Engineer: The target is a bacterial response regulator: MANLLVIDDEESIRFSFSKFLTAEGHKVLTAKDYREALTRMDEAEFELILADIFLGDGWGIDILREVMRRNLKTRVIIMTAYPSAETLQDSFRMHAVDYLVKPLKQDGLIHSVNKALQI
The starting nanobody, numbered sequentially like the target, is: QVQLQESGGGLVQAGGSLRLSCAVSGSTVTIYMMGWYRQAPGKQREFVASIIFFGKTFYRDSVKGRFTISRDNAKNTVYLQMNSLKPEDTAVYYCNAKTSSGSGGGELYDYWGQGTQVTVSS

Predicted starting complex, target first:
């Protein structure tokens, strides 16, 4: 059981990922954009954050900077429908634990989360 | 080095329209997202709208349906069409560009323009 945050601008992604991960026994909160993600991080601690790379009002990679700035142990998975070598390199340089290409199937999502949580 | 220049601000009556432009120069690096932020006196800078390099757009809820962000790739310019303007839209509007690091260093960069004033009178 872990506290998870899912950050994605698409309601369908937030709903489906929350449903899948709650069914695995996790406690899941969601955020639709960068500002809301910061509010969630102010209010709770998370073992893992899944962040879409393009959030409109910010980069999902800026979540990695915020974790580092706050000196948190939180792990971050970056996900995107628009992969590139540059953003992959940037994500891992900023200590993302994984970089996932959307769309994700339920099994693929659960596998990546278990790997990031080391379970 | 990315340089951003805003234009198109000014004074307009409530209900009016303005079109902001942000011209991009000085770089061959990929610009992954461009957007507009605004800051009124005594307030924090807030997101207004953005567009990613494949064309998806994002809007602050309070401007949805009134503002439209668009891009002209041939001119390397991003526009913000602002319709049905309200006094609460009064602010300095800043253009933002988000890139990868310039030298393959992997750092993300935010570039900002100097800002253009928009004043909406009642």
């Amino acid at each position: 059981m872990a506290n998870l945050l899912v950050i994605d601008d698409e309601e369908s992604i937030r709903f489906s990922f929350s449903k899948f991960l709650t069914a695995e026994g996790h406690k899941v909160l969601t955020a639709k954009d960068y500002r809301e993600a910061l509010t969630r991080m102010d209010e709770a601690e998370f073992e893992l954050i899944l962040a879409d790379i393009f959030l409109g009002d910010g980069w999902g990679i800026d979540i990695l900077r915020e974790v580092m700035r706050r000196n948190l142990k939180t792990r971050v998975i970056i996900m995107t429908a628009y992969p590139s070598a540059e953003t992959l390199q940037d994500s891992f340089r900023m200590h993302a634990v994984d970089y996932l290409v959307k769309p994700l199937k339920q099994d693929g999502l659960i596998h990546s989360v278990n790997k990031a949580l080391q379970i | 080095q990315v340089q951003l220049q805003e234009s198109g601000g000014g004074l307009v009556q409530a209900g009016g329209s303005l079109r902001l432009s942000c011209a991009v120069s000085g770089s061959t690096v990929t610009i992954y997202m461009m957007g507009w932020y605004r800051q009124a006196p005594g307030k924090q800078r807030e997101f207004v709208a953005s567009i990613i390099f494949f064309g998806k757009t994002f809007y602050r809820d309070s401007v949805k349906g009134r503002f439209t962000i668009s891009r002209d790739n041939a001119k390397n310019t991003v526009y913000l069409q602002m319709n049905s303007l309200k006094p609460e839209d009064t602010a300095v509007y800043y253009c933002n560009a988000k890139t990868s690091s310039g030298s393959g260093g992997g750092e993300l960069y935010d570039y900002w323009g100097q800002g253009t004033q928009v004043t909406v009178s009642s």

Analyst: All structures and binding outcomes here are computed by a model, not measured.

Engineer: What do I52F and F58Y do together in the binder's CDR2?

Analyst: The calculation strongly disfavors the pair. Originally, I52 rests against target F54 and Y82, and F58 against target D9, L55 and G56. The variant cannot be placed reliably. Added bulk may crowd the site, but this step cannot separate the edits.

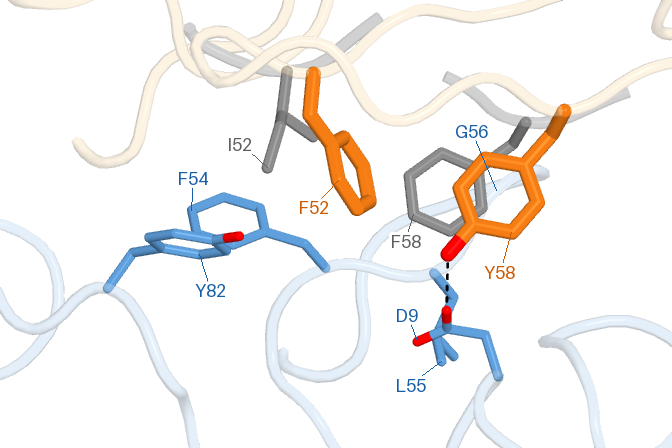
I52F and F58Y near target D9, F54, L55, G56 and Y82, with old side chains gray, new ones orange and target residues blue. Throughout, dashed lines are the polar contacts of just the one model drawn; the description keeps to bonds found in a majority of the models.

Engineer: And F54Q, in the same loop?

Analyst: It is predicted to bind more weakly. The binder's phenylalanine lies against target Y82, whereas the glutamine touches target V101 and hydrogen-bonds to its backbone. The whole pose changes, so this is more than a local exchange. The baseline stays.

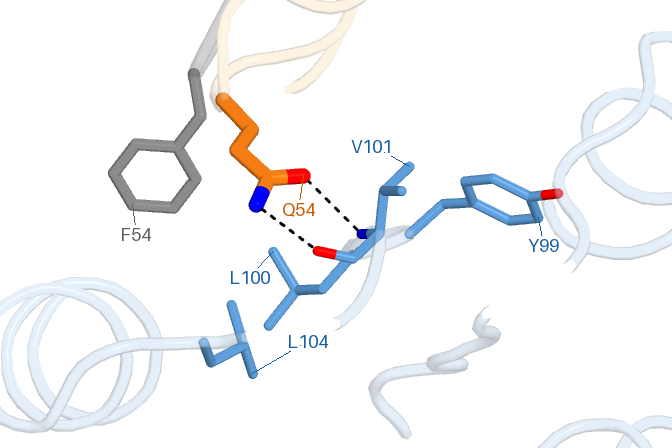
F54Q near target Y99, L100, V101 and L104, with the old binder laid onto the new pose.

Engineer: What about M33F in CDR1?

Analyst: That is far less likely to bind, by the model. M33 fits against target F54 and G56, and no dependable pose emerges with phenylalanine. A rigid ring may not fit where flexible methionine does.

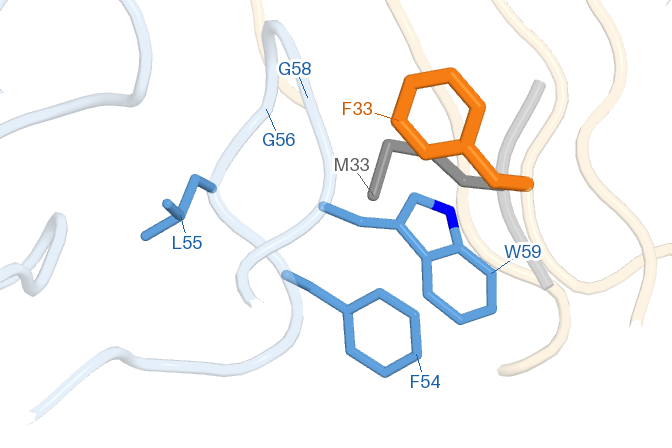
M33F near target F54, L55, G56, G58 and W59.

Engineer: How do S101G and L108P fare in CDR3?

Analyst: The modelled interaction gets much stronger, and both enter the baseline. Serine 101 has no lasting contact, while glycine makes a backbone hydrogen bond to target D90. Proline 108 keeps leucine's contacts with target I61 and D90 and its backbone bond to R65, and adds W59 and M94. Binder E107 also reaches target M94, though binder Y32 loses its bond to target S84. Glycine's freedom and proline's rigidity may shape the loop to this partly hydrophobic surface, but their shares are unresolved here.

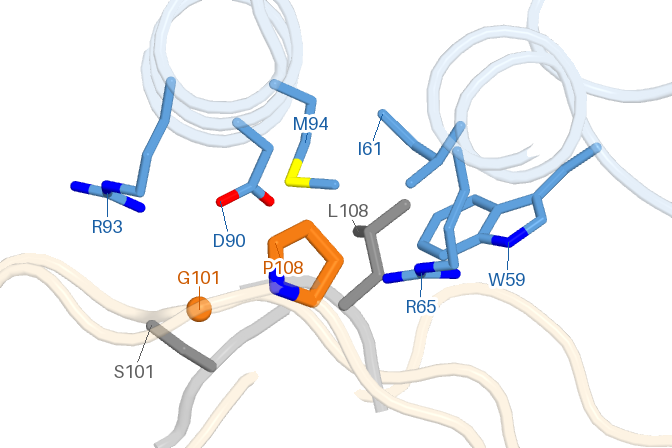
S101G and L108P near target W59, I61, R65, D90, R93 and M94.

Engineer: What happens with K56N in CDR2?

Analyst: The result is expected to be a much weaker binder. K56 forms a salt bridge with target D9, and the asparagine variant has no reliable pose. Being shorter and neutral, asparagine presumably cannot replace that charge pairing.

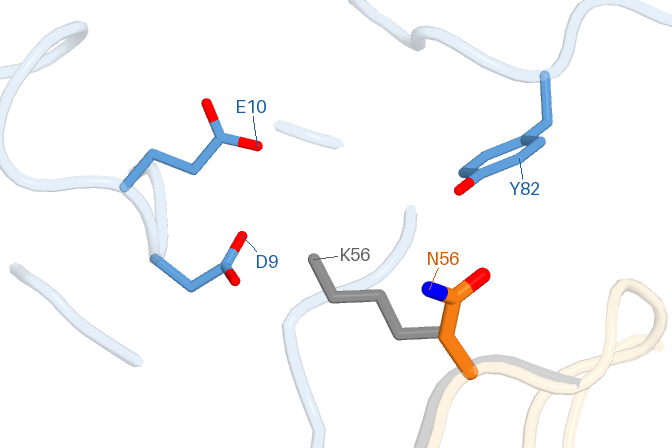
K56N, laid onto the baseline pose, near target D9, E10 and Y82.

Engineer: And S50A, also in CDR2?

Analyst: Predicted binding weakens sharply. S50 hydrogen-bonds to the backbone of target G56, and with alanine the model finds no convincing placement. Alanine lacks only the hydroxyl, which suggests that this small polar group matters.

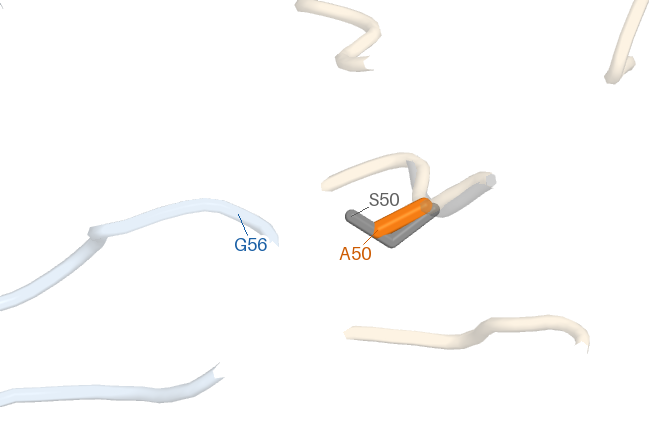
S50A, laid onto the baseline pose, near target G56.

Engineer: What does G106T do in CDR3?

Analyst: The modelled interaction is about unchanged, so glycine stays. Its backbone bond to target R93 disappears, and threonine finds no regular partner. Binder Y32 regains its bond to target S84 while binder T30 loses one to target E86. The R93 bond seems dispensable here.

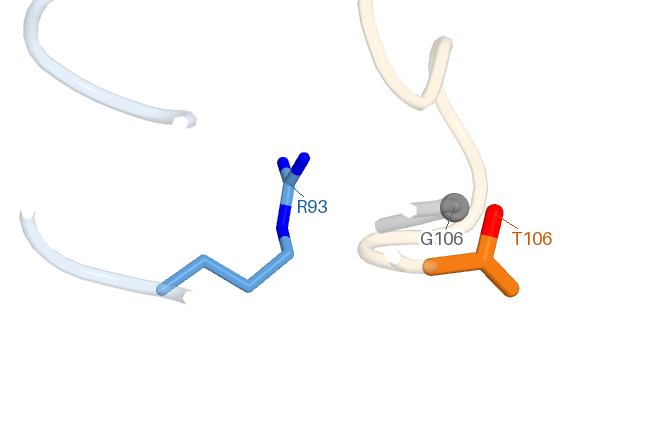
G106T near target R93.

Engineer: What about F58Y alone?

Analyst: The calculation favors it, and it joins the baseline. Tyrosine keeps phenylalanine's contacts with target L55 and G56 but not D9. Binder D110 gains a hydrogen bond to target W59, while binder M33 leaves target F54 and binder K98 loses a salt bridge to target D62. These shifts do not clearly explain the gain. It does point to I52F as the likelier problem in the first step, although the baseline has since changed.

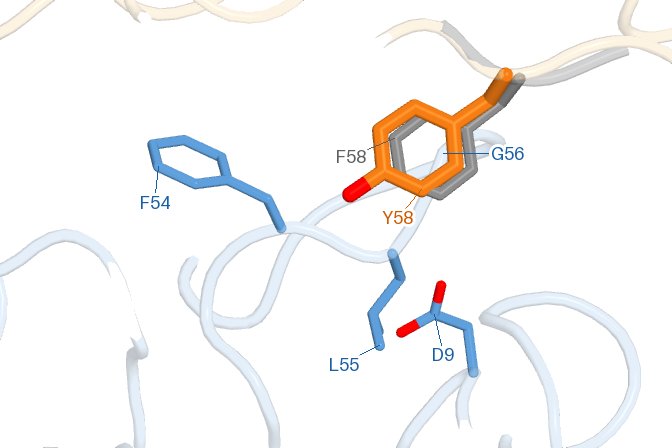
F58Y near target D9, F54, L55 and G56.

Engineer: And E107Q in CDR3?

Analyst: It is predicted to bind about as tightly and is not kept. Glutamate and glutamine both lie against target M94, so that contact apparently needs no charge.

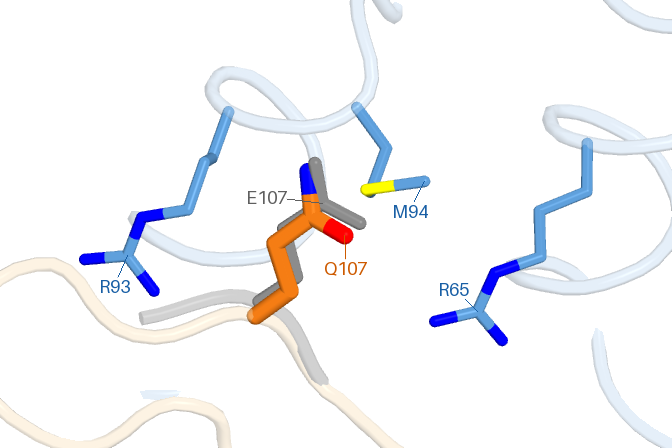
E107Q near target R65, R93 and M94.

Engineer: How does F54Q fare on the current baseline?

Analyst: This time it is predicted to bind more tightly, and it is carried forward. Glutamine sits against target Y82 as phenylalanine does, and binder Y58 now touches target D9. The intervening edits may hold the pose well enough to accommodate a polar residue here, which would explain why the same edit fares differently.

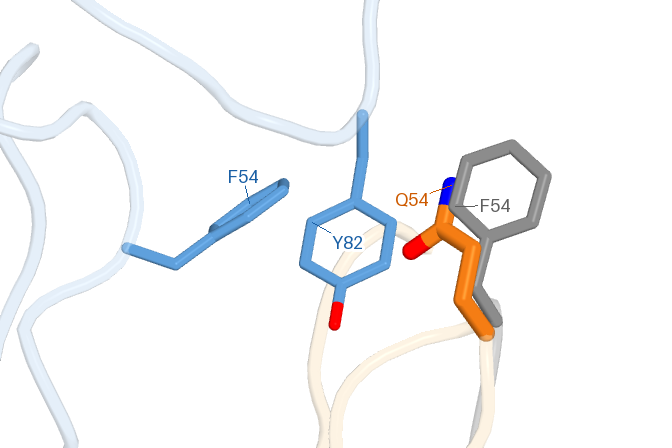
F54Q near target F54 and Y82.

Engineer: What about P108E in CDR3?

Analyst: By the model, it is much less likely to bind. Proline nestles among target W59, I61, D90 and M94, with a backbone bond to R65, whereas the glutamate variant gives no trustworthy pose. A negative charge probably suits neither the hydrophobic residues nor D90, and proline's constraint on the loop is gone.

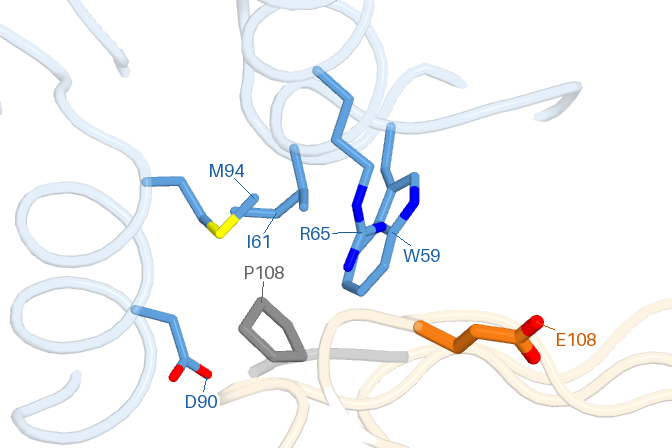
P108E, laid onto the baseline pose, near target W59, I61, D90 and M94.

Engineer: And T30S in CDR1 with S100G in CDR3?

Analyst: Together they are heavily disfavored by the calculation. T30 hydrogen-bonds to target E86, and S100 only grazes target E86 and D90. The variant's placement is uncertain. A second glycine beside binder G101 might loosen the loop, but either edit could be responsible.

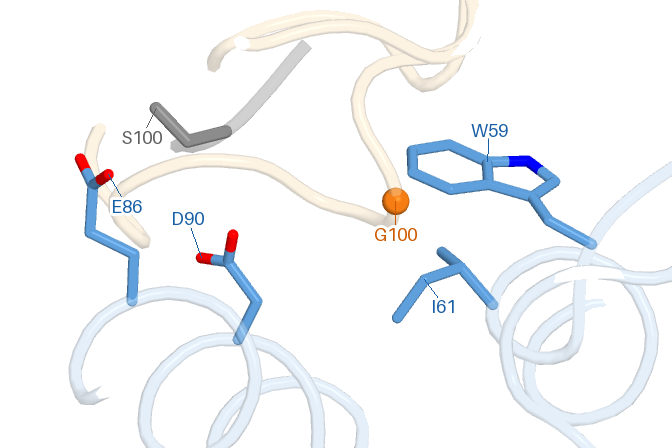
S100G, laid onto the baseline pose, near target W59, I61, E86 and D90.

Engineer: What does S50R do in CDR2?

Analyst: The modelled interaction gets much weaker. Serine bonds to the backbone of target G56, and arginine to those of L55, G56 and G58, but its neighbors rearrange. Binder M33 trades target G56 for F54 and W59, and binder K56 gains target Y82. Binder K98 loses target G58, and binder D110 its bond to target W59. Taken with alanine, this suggests the position needs to be both polar and small.

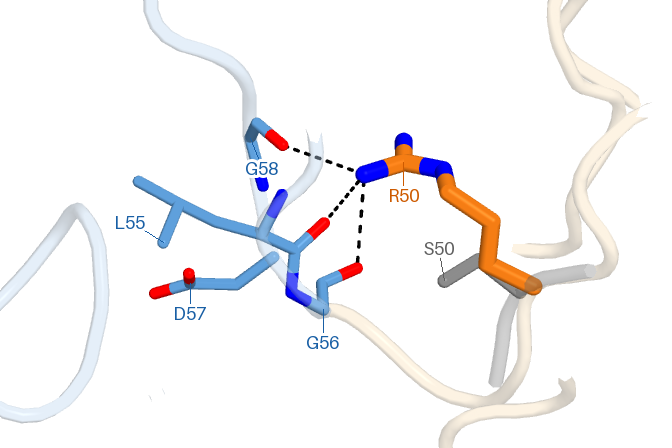
S50R near target L55, G56, D57 and G58.

Engineer: And G106Q in CDR3?

Analyst: Expected binding hardly moves, and the baseline stays. Glutamine retains glycine's backbone bond to target R93, and binder S100 gains a bond to target D90. As with threonine, the side chain seems to matter little.

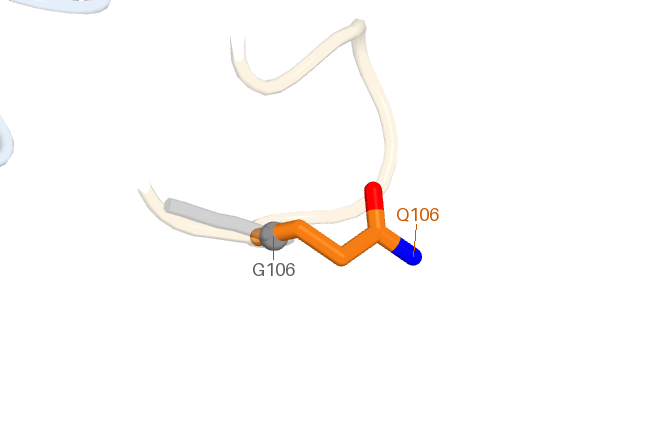
G106Q, with no target residue close enough to be drawn.

Engineer: What about P108L, restoring the original residue?

Analyst: That is expected to be a weaker binder, so proline stays. Leucine holds none of proline's contacts with target W59, I61, R65, D90 and M94. Binder G106, E107 and D110 also lose target R93, M94 and W59, respectively. Since G101 is still present, this isolates a contribution from proline, plausibly by organizing the surrounding loop.

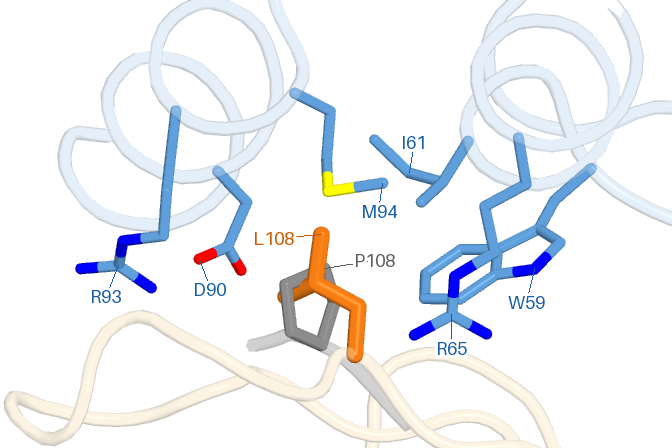
P108L near target W59, I61, R65, D90, R93 and M94.

Engineer: And S103G in CDR3?

Analyst: The calculation neither favors nor disfavors it, and it is not adopted. Neither serine nor glycine stays in contact with the target.

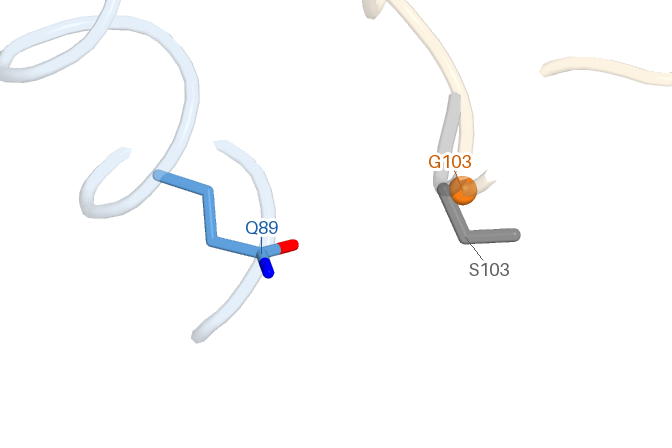
S103G near target Q89.

Engineer: Which design comes out best overall?

Analyst: The one carrying F54Q, F58Y, S101G and L108P. It has a confidently modelled interface and is predicted to bind far more tightly than the start.
Its sequence is: QVQLQESGGGLVQAGGSLRLSCAVSGSTVTIYMMGWYRQAPGKQREFVASIIFQGKTYYRDSVKGRFTISRDNAKNTVYLQMNSLKPEDTAVYYCNAKTSGGSGGGEPYDYWGQGTQVTVSS

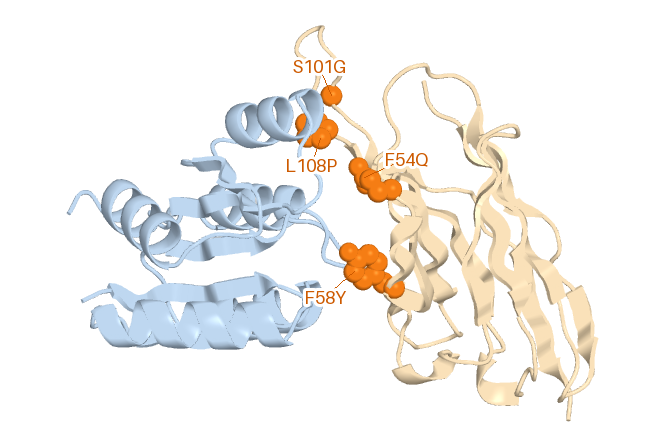
The final complex, with the target pale blue, the binder pale orange and the changed side chains as orange spheres.

Engineer: So what does this target want from a binder?

Analyst: The predictions favor a close fit around the target loop from F54 to W59. The binder supplies flexible M33, small polar S50 and aromatic Y58, with I52 against target F54 and Y82 and positive K56 paired with target D9. Binder Y32, Y37, F47 and K98 also contact this loop, though they are not varied.

In CDR3, they favor P108 against target W59, I61 and M94, alongside G101, whose backbone bonds to target D90 but whose own contribution is not isolated. Binder positions 103, 106 and 107 tolerate the edits tried, while Q54 is favored only on the later baseline.

They argue against phenylalanine at binder position 33 and probably 52, alanine or arginine at 50, losing the charge at 56, replacing P108 with glutamate or leucine, and combining T30S with S100G. Extra hydrogen bonds alone do not ensure stronger predicted binding when the neighboring contacts are disturbed.